A helical minibinder at the surface of RecR

The starting design is a 74-residue minibinder that rests its second and third helices against a helical face and neighboring loops of its target, recombination protein RecR from Candidatus Spechtbacteria.

Target sequence: MLPKPLQQLQKFFEKFPGIGPRQASRFVFFLSKQPKEYIESFIQSLQSMSTEVKLCSNCNLPGLKKNNLCTICSDSRRDKKTIYVVEKEGDALNLEKTNIHNGVYFVLGKNISPVEKTQSAKEQVKNLVKKLKRETNPEVILALNNTREGNFTAMYIKEMFKENELNNVTLTSLGRGLSTGSELEYADEETLRNALKNRH

Starting binder sequence: GIEDLIEEFFRLLDEYINGETSYDKVASALMKVYIKIDDGDDDDLKDDDDKDEFKALVAFLFYALQVAKDLKNQ

In silico complex, binder last:
């Protein structure tokens, strides 16, 4: 049985995506063996994140509290009228690494599930609609995974754009270079480049 | 109302089965039904449990359309 401080740490790590009790305990034992200077530096990094970082007010990628924006949305060289809608930050990061576009992102956080409560994702779609009403002829590219929930989410966004009279928005989806069930986060550069070239 | 949206969905579904319309048109019609239920303004659905059951049915129909489209593309 672990001492109480280690039990509390294990509970935090168990909440990490993809981390079960066995892997969480390995993280706890690793940390318990580190020098004090390492632990202090880790604590300072967590504190800096808590005090200095917030989600970008424009796209929901991590950004800075001081200007409310991520580095992409604050970059004046970006084409801010071309918006890639993605489910997760990892999808945006993978697209960003390809250097095949100069647009910006919008992160939903989670696909809309028709059977589970996904109110936060539906609220993010409403936020996207509000932002687009202030734009002149933006292009929105749905860069969602080719999964049943990803395709449901894409159609939901399409209908919400119609219902909100976003007639000046060009809405496209990535082309069929992505296999059924694949994830954008792990797609290679050539696959992503072909999907972008064949968007519709 | 919602009855009109359901009728339009079934009309488009019949056209889709006969090769006379696109997947996107049928899926859009079904999504309009989902959104109408989700908005909660329809007098025909009086409590949240009935809404959730109907939304689940519409969602399974949407997934069935996806399977049918995927099999066509194999």
């Amino acid at each position: 049985m672990l001492p109480k401080p280690l039990q509390q740490l294990q509970k935090f790590f168990e909440k990490f995506p993809g981390i079960g009790p066995r892997q969480a305990s390995r993280f706890v034992f690793f940390l318990s063996k580190q020098p004090k200077e390492y632990i202090e530096s880790f604590i300072q990094s967590l504190q800096s994140m808590s005090t200095e970082v917030k989600l970008c007010s424009n796209c929901n990628l991590p950004g800075l509290k001081k200007n409310n924006l991520c580095t992409i949305c604050s970059d004046s060289r970006r084409d801010k009228k071309t918006i890639y809608v993605v489910e997760k930050e990892g999808d945006a990061l993978n697209l960003e690494k390809t250097n095949i576009h100069n647009g910006v992102y919008f992160v939903l956080g989670k696909n809309i599930s028709p059977v589970e409560k996904t109110q936060s994702a539906k609220e993010q779609v409403k936020n996207l609609v509000k932002k687009l009403k202030r734009e002149t002829n933006p292009e929105v590219i749905l860069a969602l995974n080719n999964t049943r929930e990803g395709n449901f989410t894409a159609m939901y966004i399409k209908e919400m754009f119609k219902e909100n009279e976003l007639n000046n928005v060009t809405l496209t989806s990535l082309g069929r270079g992505l296999s059924t069930g694949s994830e954008l986060e792990y797609a290679d550069e050539e696959t992503l480049r072909n999907a972008l070239k064949n968007r519709h | 109302g919602i009855e009109d949206l359901i009728e339009e969905f079934f009309r488009l579904l019949d056209e889709y089965i006969n090769g006379e319309t696109s997947y996107d048109k049928v899926a859009s019609a079904l999504m309009k039904v989902y959104i109408k239920i989700d908005d909660g303004d329809d007098d025909d659905l009086k409590d949240d449990d009935d809404k959730d059951e109907f939304k689940a049915l519409v969602a399974f129909l949407f997934y069935a359309l996806q399977v049918a489209k995927d099999l066509k593309n194999q």

All structures and binding effects described here are computed, and none has been tested experimentally. Residues numbered up to 74 belong to the binder, and those above 100 to the target.

In helix 2, Met31 lies across the target's Phe152, Met155, Tyr156 and Glu159. Ser28 hydrogen-bonds to Glu159, while Tyr34 and Asp38 hold Lys122 through a hydrogen bond and a salt bridge. In helix 3, Phe62 meets Asn151, Phe152 and Met155, Tyr63 touches Pro114 and Arg148, and Gln66 hydrogen-bonds to Asn151. Each mutant is built on and compared with the baseline, the best design so far.

The first mutant carries p.Phe62Thr and p.Lys69Arg, and its predicted affinity holds steady. The small threonine keeps contact with Phe152 but loses Asn151 and Met155, while the binder's Val58 now touches Phe152. Arg69, like the lysine, sits near the similarly charged Arg176. Either the large ring is dispensable or the changes offset each other. Neither mutation is kept.

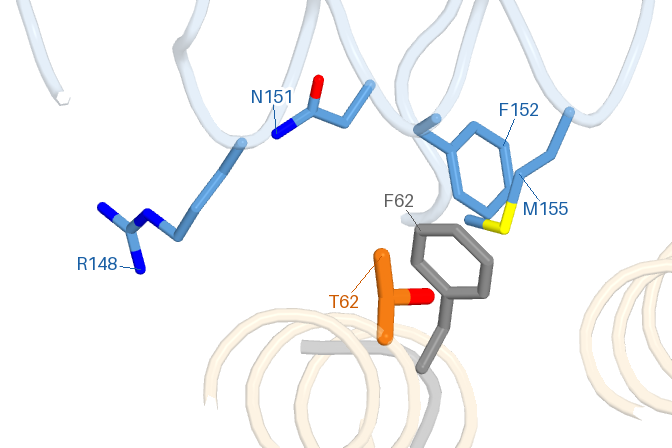
The p.Phe62Thr site beside Arg148, Asn151, Phe152 and Met155, with the old side chain gray, the new one orange and target residues blue. These views use one predicted model apiece and draw its polar contacts as dashes; only those that persist from model to model count as bonds in the text.

For the mutant with p.Tyr34Phe and p.Phe62Leu, predicted affinity falls below the baseline. Without its hydroxyl, residue 34 loses the hydrogen bond to Lys122, and it also leaves Tyr156. Leu62 still covers Phe152 and Met155 but misses Asn151. The lost hydrogen bond is a plausible cause, although the two mutations cannot be separated.

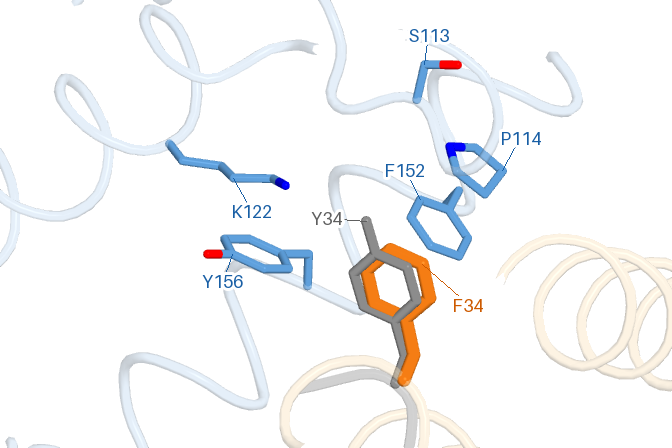
The p.Tyr34Phe site with the target's Pro114, Lys122, Phe152 and Tyr156.

The binder bearing p.Gln66Leu is predicted to outperform the baseline. In helix 3, leucine gives up the glutamine's hydrogen bond to Asn151 but stays against that residue. Burying an amide means stripping away its water, a cost that a hydrogen bond may not repay, so a nonpolar, helix-favoring side chain may be the better fit even beside a polar partner. This mutant becomes the baseline.

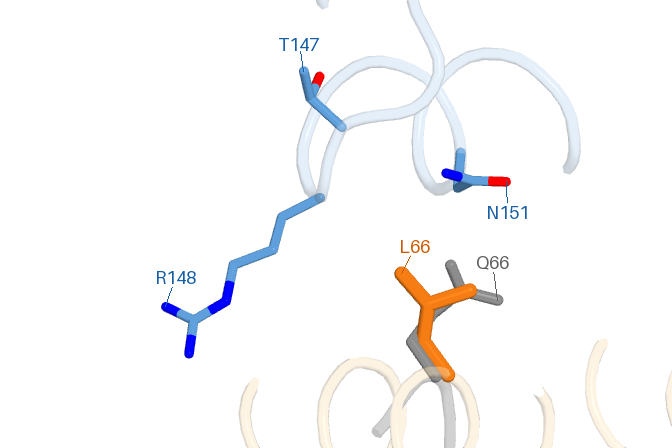
The p.Gln66Leu site with the target's Thr147, Arg148 and Asn151.

What p.Ser28Trp produces in the model is much weaker binding. The baseline serine hydrogen-bonds to both Glu159 and Lys162. Tryptophan keeps a bond to Glu159 and spreads over Met155, Glu159 and Lys162, but loses the bond to the lysine. A bulky ring probably crowds this charged spot and shields it from water, so the extra contact brings no benefit.

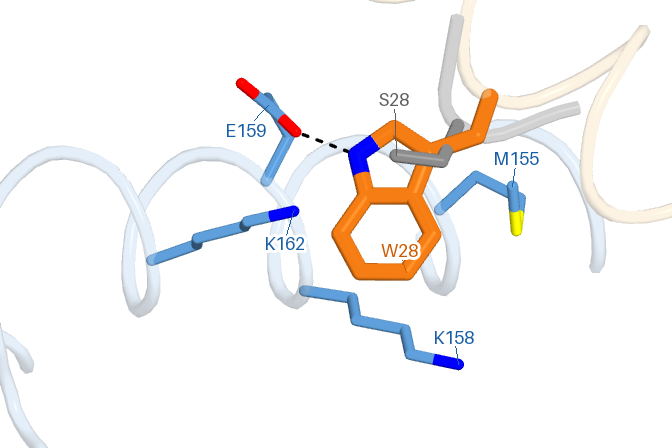
The p.Ser28Trp site with the target's Met155, Lys158, Glu159 and Lys162.

The predicted affinity of the p.Asp70Glu mutant stays level with the baseline. Both acids only graze Thr180 from helix 3. Lengthening this peripheral side chain finds no new partner, and Asp70 stays.

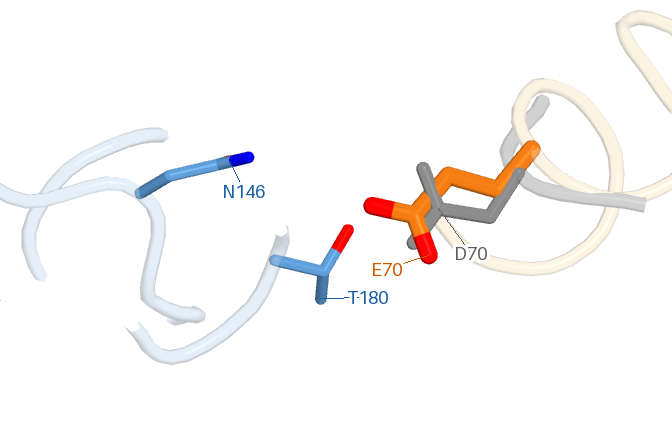
The p.Asp70Glu site with the target's Asn146 and Thr180.

With p.Met31Ile and p.Lys69Arg together, computed affinity rises. Ile31 keeps the methionine's contacts with Phe152, Met155 and Glu159, though not Tyr156. Lys69 has no stable partner in the baseline, whereas Arg69 hydrogen-bonds to Asn151 despite the nearby Arg176. Tyr34 also settles against Lys122. The less flexible isoleucine and the new hydrogen bond could each help, but neither mutation is tested alone. Both join Leu66 in the new baseline.

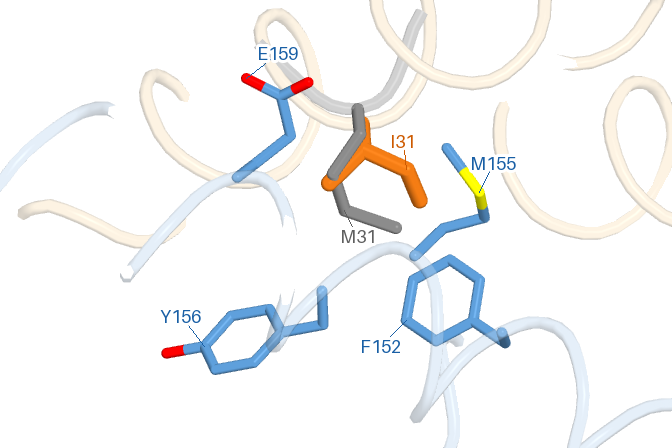
The p.Met31Ile site with the target's Phe152, Met155, Tyr156 and Glu159.

For the mutant combining p.Asp38Lys and p.Asp70Asn, predicted affinity drops far below the baseline. The charge reversal in helix 2 removes the salt bridge to Lys122, and Asn70 loses the faint contact with Thr180. The binder shifts on the target, with Ala59 leaving Pro114 and Ile35 leaving Tyr156. Setting one lysine opposite another is the likelier cause, since position 70 has so little contact to lose.

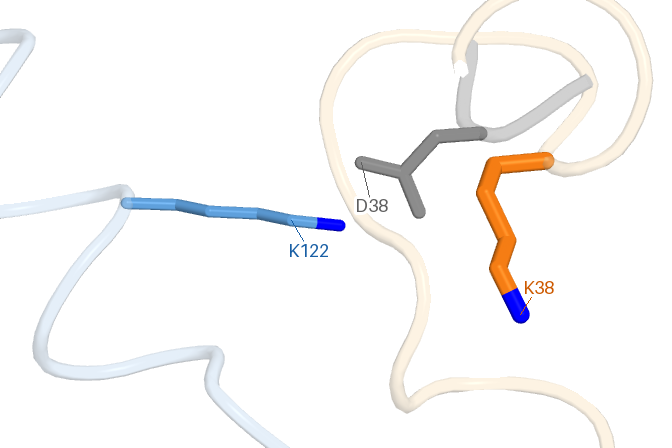
The p.Asp38Lys site with the target's Lys122.

The binder bearing p.Lys55Asp and p.Tyr63Phe is expected to underperform the baseline by a wide margin. Replacing Lys55 in helix 3 removes a positive charge near Lys122, yet the aspartate forms no salt bridge and only brushes Pro114 and Val115. Phe63 loses the tyrosine's hold on Pro114 and Arg148, and both Leu66 and Arg69 part from Asn151. Helix 3 appears to loosen, perhaps because a carboxylate is poorly suited to the nonpolar loop.

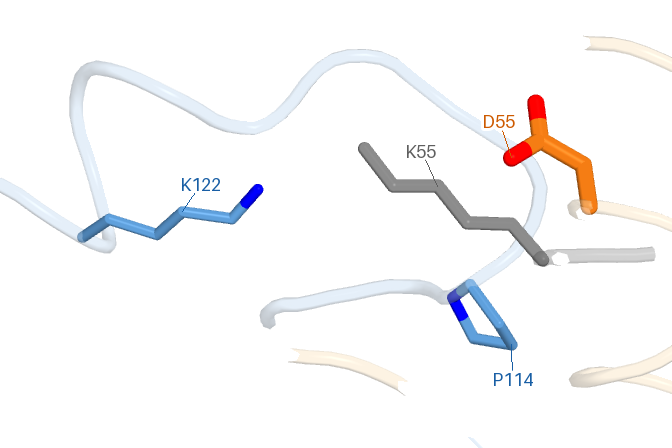
The p.Lys55Asp site with the target's Pro114 and Lys122.

On its own, p.Phe62Tyr produces weaker predicted binding. The added hydroxyl hydrogen-bonds to the target backbone at Arg148 and Phe152, and the ring still touches Phe152 and Met155. However, residues 62, 66 and 69 all lose Asn151, and Tyr63 loses Pro114. Accommodating the longer side chain seems to cost its neighbors more than the new bonds return.

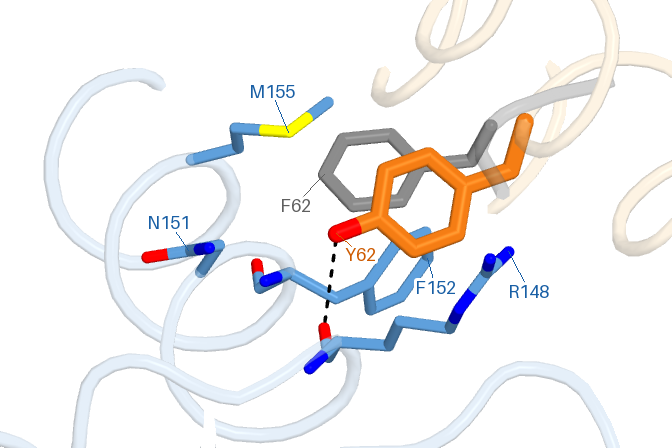
The p.Phe62Tyr site with the target's Arg148, Asn151, Phe152 and Met155.

The affinity of the mutant with p.Ile35Arg and p.Ala56Arg is predicted to sink below the baseline. Arg35 keeps the isoleucine's contact with Tyr156, reaches Met160 and forms a salt bridge with Glu163. Arg56, like the alanine, merely skims Val115, and Tyr63 loses Pro114. These contacts do not clearly explain the decline, although an exposed salt bridge often contributes little.

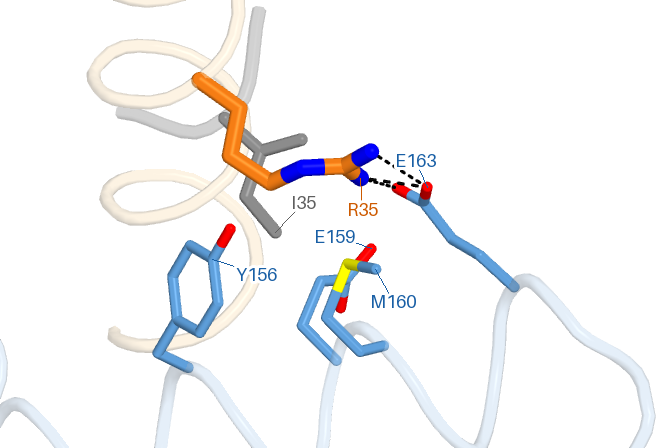
The p.Ile35Arg site with the target's Tyr156, Glu159, Met160 and Glu163.

When the binder receives p.Lys55Leu and p.Phe62Asn, its modeled affinity holds steady. Leu55 trades the charge near Lys122 for contact with Pro114. Asn62 touches Phe152 and hydrogen-bonds to the backbone of Arg148, but gives up Asn151 and Met155. Elsewhere, Asp24 gains a salt bridge to Lys158, while Ala59 and Tyr63 leave Pro114. Gains and losses appear to balance, and the baseline stands.

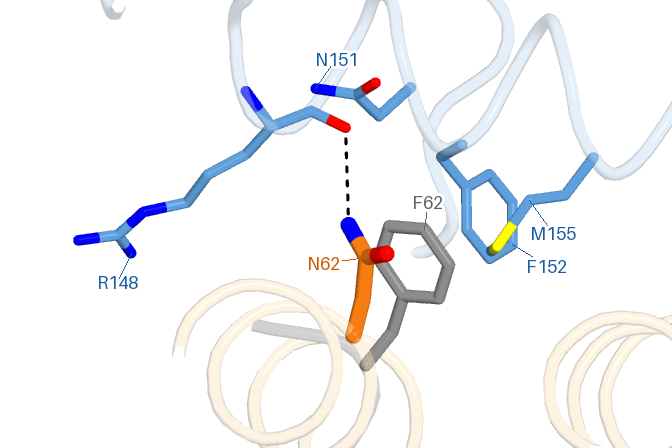
The p.Phe62Asn site with the target's Arg148, Asn151, Phe152 and Met155.

For the mutant with p.Tyr23Phe and p.Lys55Leu, predicted affinity stays level. In helix 2, Tyr23 makes only glancing contact with Met155, and phenylalanine makes no lasting contact at all. Leu55 just reaches Pro114. Both positions seem marginal to the interface, and neither change is adopted.

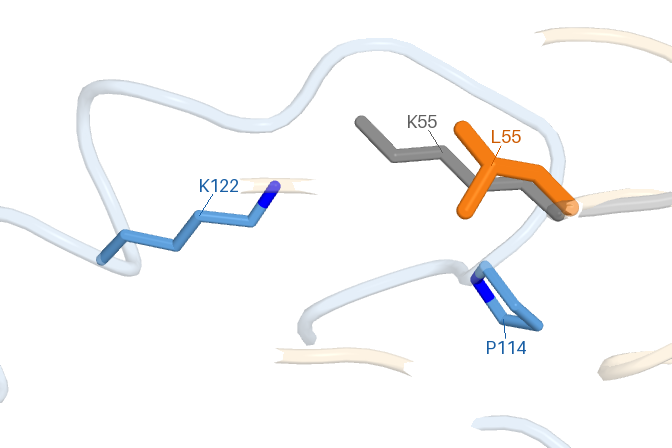
The p.Lys55Leu site with the target's Pro114 and Lys122.

The binder bearing p.Ala59Gly and p.Tyr63Phe is predicted to perform like the baseline, which is retained. Glycine weakens the contact with Pro114, and Arg69 loses its hydrogen bond to Asn151, but this time Phe63 stays against both Pro114 and Arg148. The tyrosine hydroxyl therefore looks dispensable. This points to Asp55, or the combination, as the source of the earlier drop with Phe63.

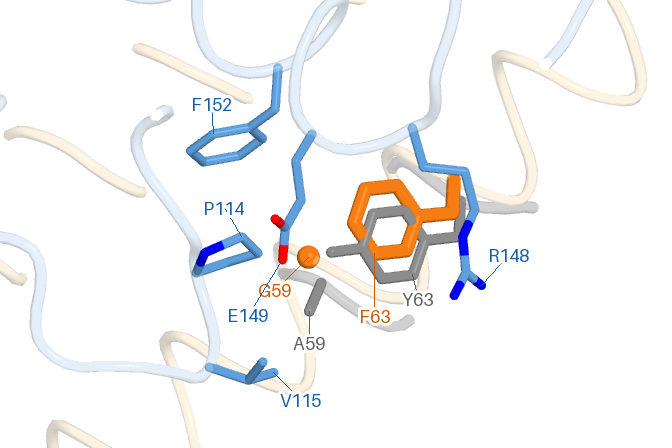
The p.Ala59Gly and p.Tyr63Phe sites with the target's Pro114, Val115, Arg148, Glu149 and Phe152.

Alone, p.Lys55Leu leaves computed binding essentially unaltered, and it is not kept. The leucine lightly touches Pro114 and Val115, while Ile31 gains Tyr156 and Tyr63 loses Pro114. Removing the positive charge brings no clear gain, which suggests that repulsion between Lys55 and Lys122 costs little.

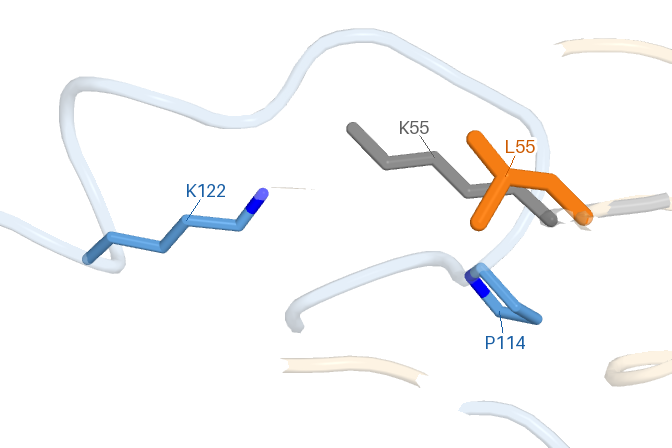
The lone p.Lys55Leu mutation with the target's Pro114 and Lys122.

The predicted affinity of the mutant with p.Lys55His and p.Tyr63Ile sinks far below the baseline. His55 hardly meets Pro114 and Val115. Ile63 loses Pro114 and keeps only a trace of contact with Arg148, and Leu66 and Arg69 again leave Asn151. A short, branched side chain probably cannot span the gap that an aromatic ring fills, though the histidine may share responsibility.

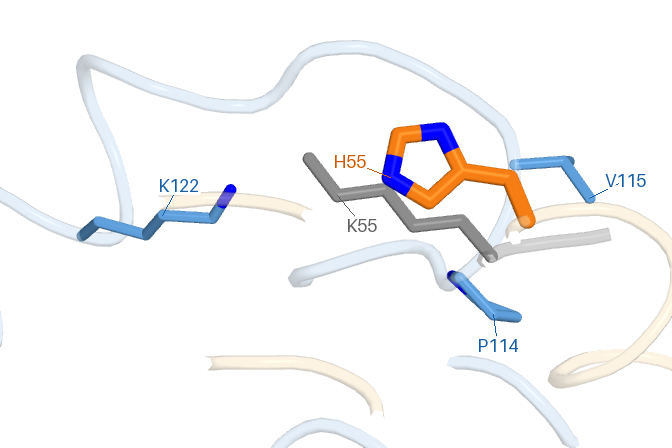
The p.Lys55His site with the target's Pro114, Val115 and Lys122.

With p.Ser28Arg and p.Ile35Asn, modeled affinity falls steeply. Arg28 lies against Glu159 but loses the serine's hydrogen bond and forms no salt bridge. Asn35 still touches Tyr156, now with a polar side chain. The result fits the earlier cost of bulk at position 28, but both replacements of Ile35 also occur in weaker mutants, so either mutation could contribute.

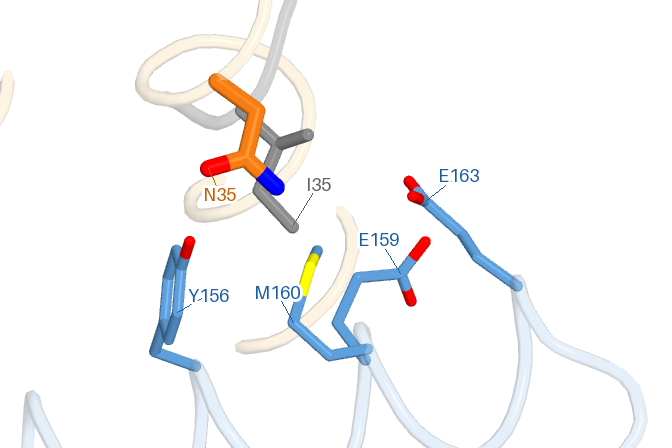
The p.Ile35Asn site with the target's Tyr156, Glu159, Met160 and Glu163.

The best design overall carries p.Met31Ile, p.Gln66Leu and p.Lys69Arg. It is predicted to bind better than the starting design, and its interface is modeled with confidence.

Final binder sequence: GIEDLIEEFFRLLDEYINGETSYDKVASALIKVYIKIDDGDDDDLKDDDDKDEFKALVAFLFYALLVARDLKNQ

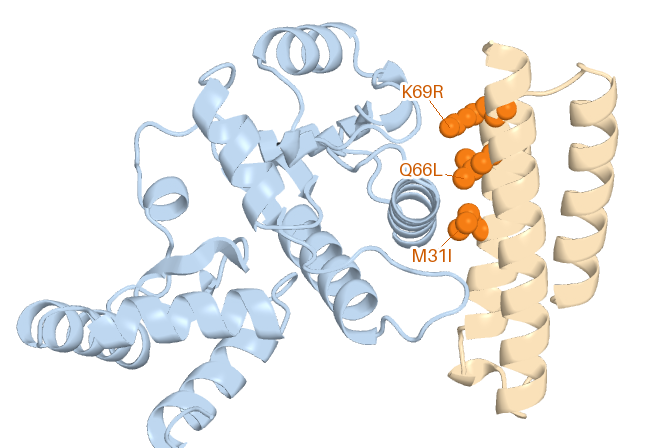
The final complex, with the target pale blue, the binder pale orange and the side chains that differ from the start shown as orange spheres.

On binder helix 2, the predictions favor a nonpolar residue such as Ile31 over the target's Phe152 and Met155, and a small hydrogen-bonding Ser28 beside Glu159. They also support keeping Ile35 against Tyr156, and the Tyr34 hydroxyl and Asp38 carboxylate on Lys122, although that evidence comes from paired mutations.

On helix 3, they favor nonpolar Leu66 against Arg148 and Asn151, and an aromatic ring at 63 between Pro114 and Arg148. Arg69, bonded to Asn151, is favored in combination with Ile31. Phenylalanine suits position 62, though threonine and asparagine are tolerated alongside other mutations. Positions 23, 59 and 70 accept conservative changes, and 55 accepts lysine or leucine.

The predictions argue against bulk at 28, tyrosine at 62 and a positive charge at 38, and less directly against aspartate or histidine at 55 and isoleucine at 63. An added hydrogen bond or salt bridge is no guarantee of improvement on this surface, especially if it comes at the expense of helix 3's seat against Pro114 and Asn151.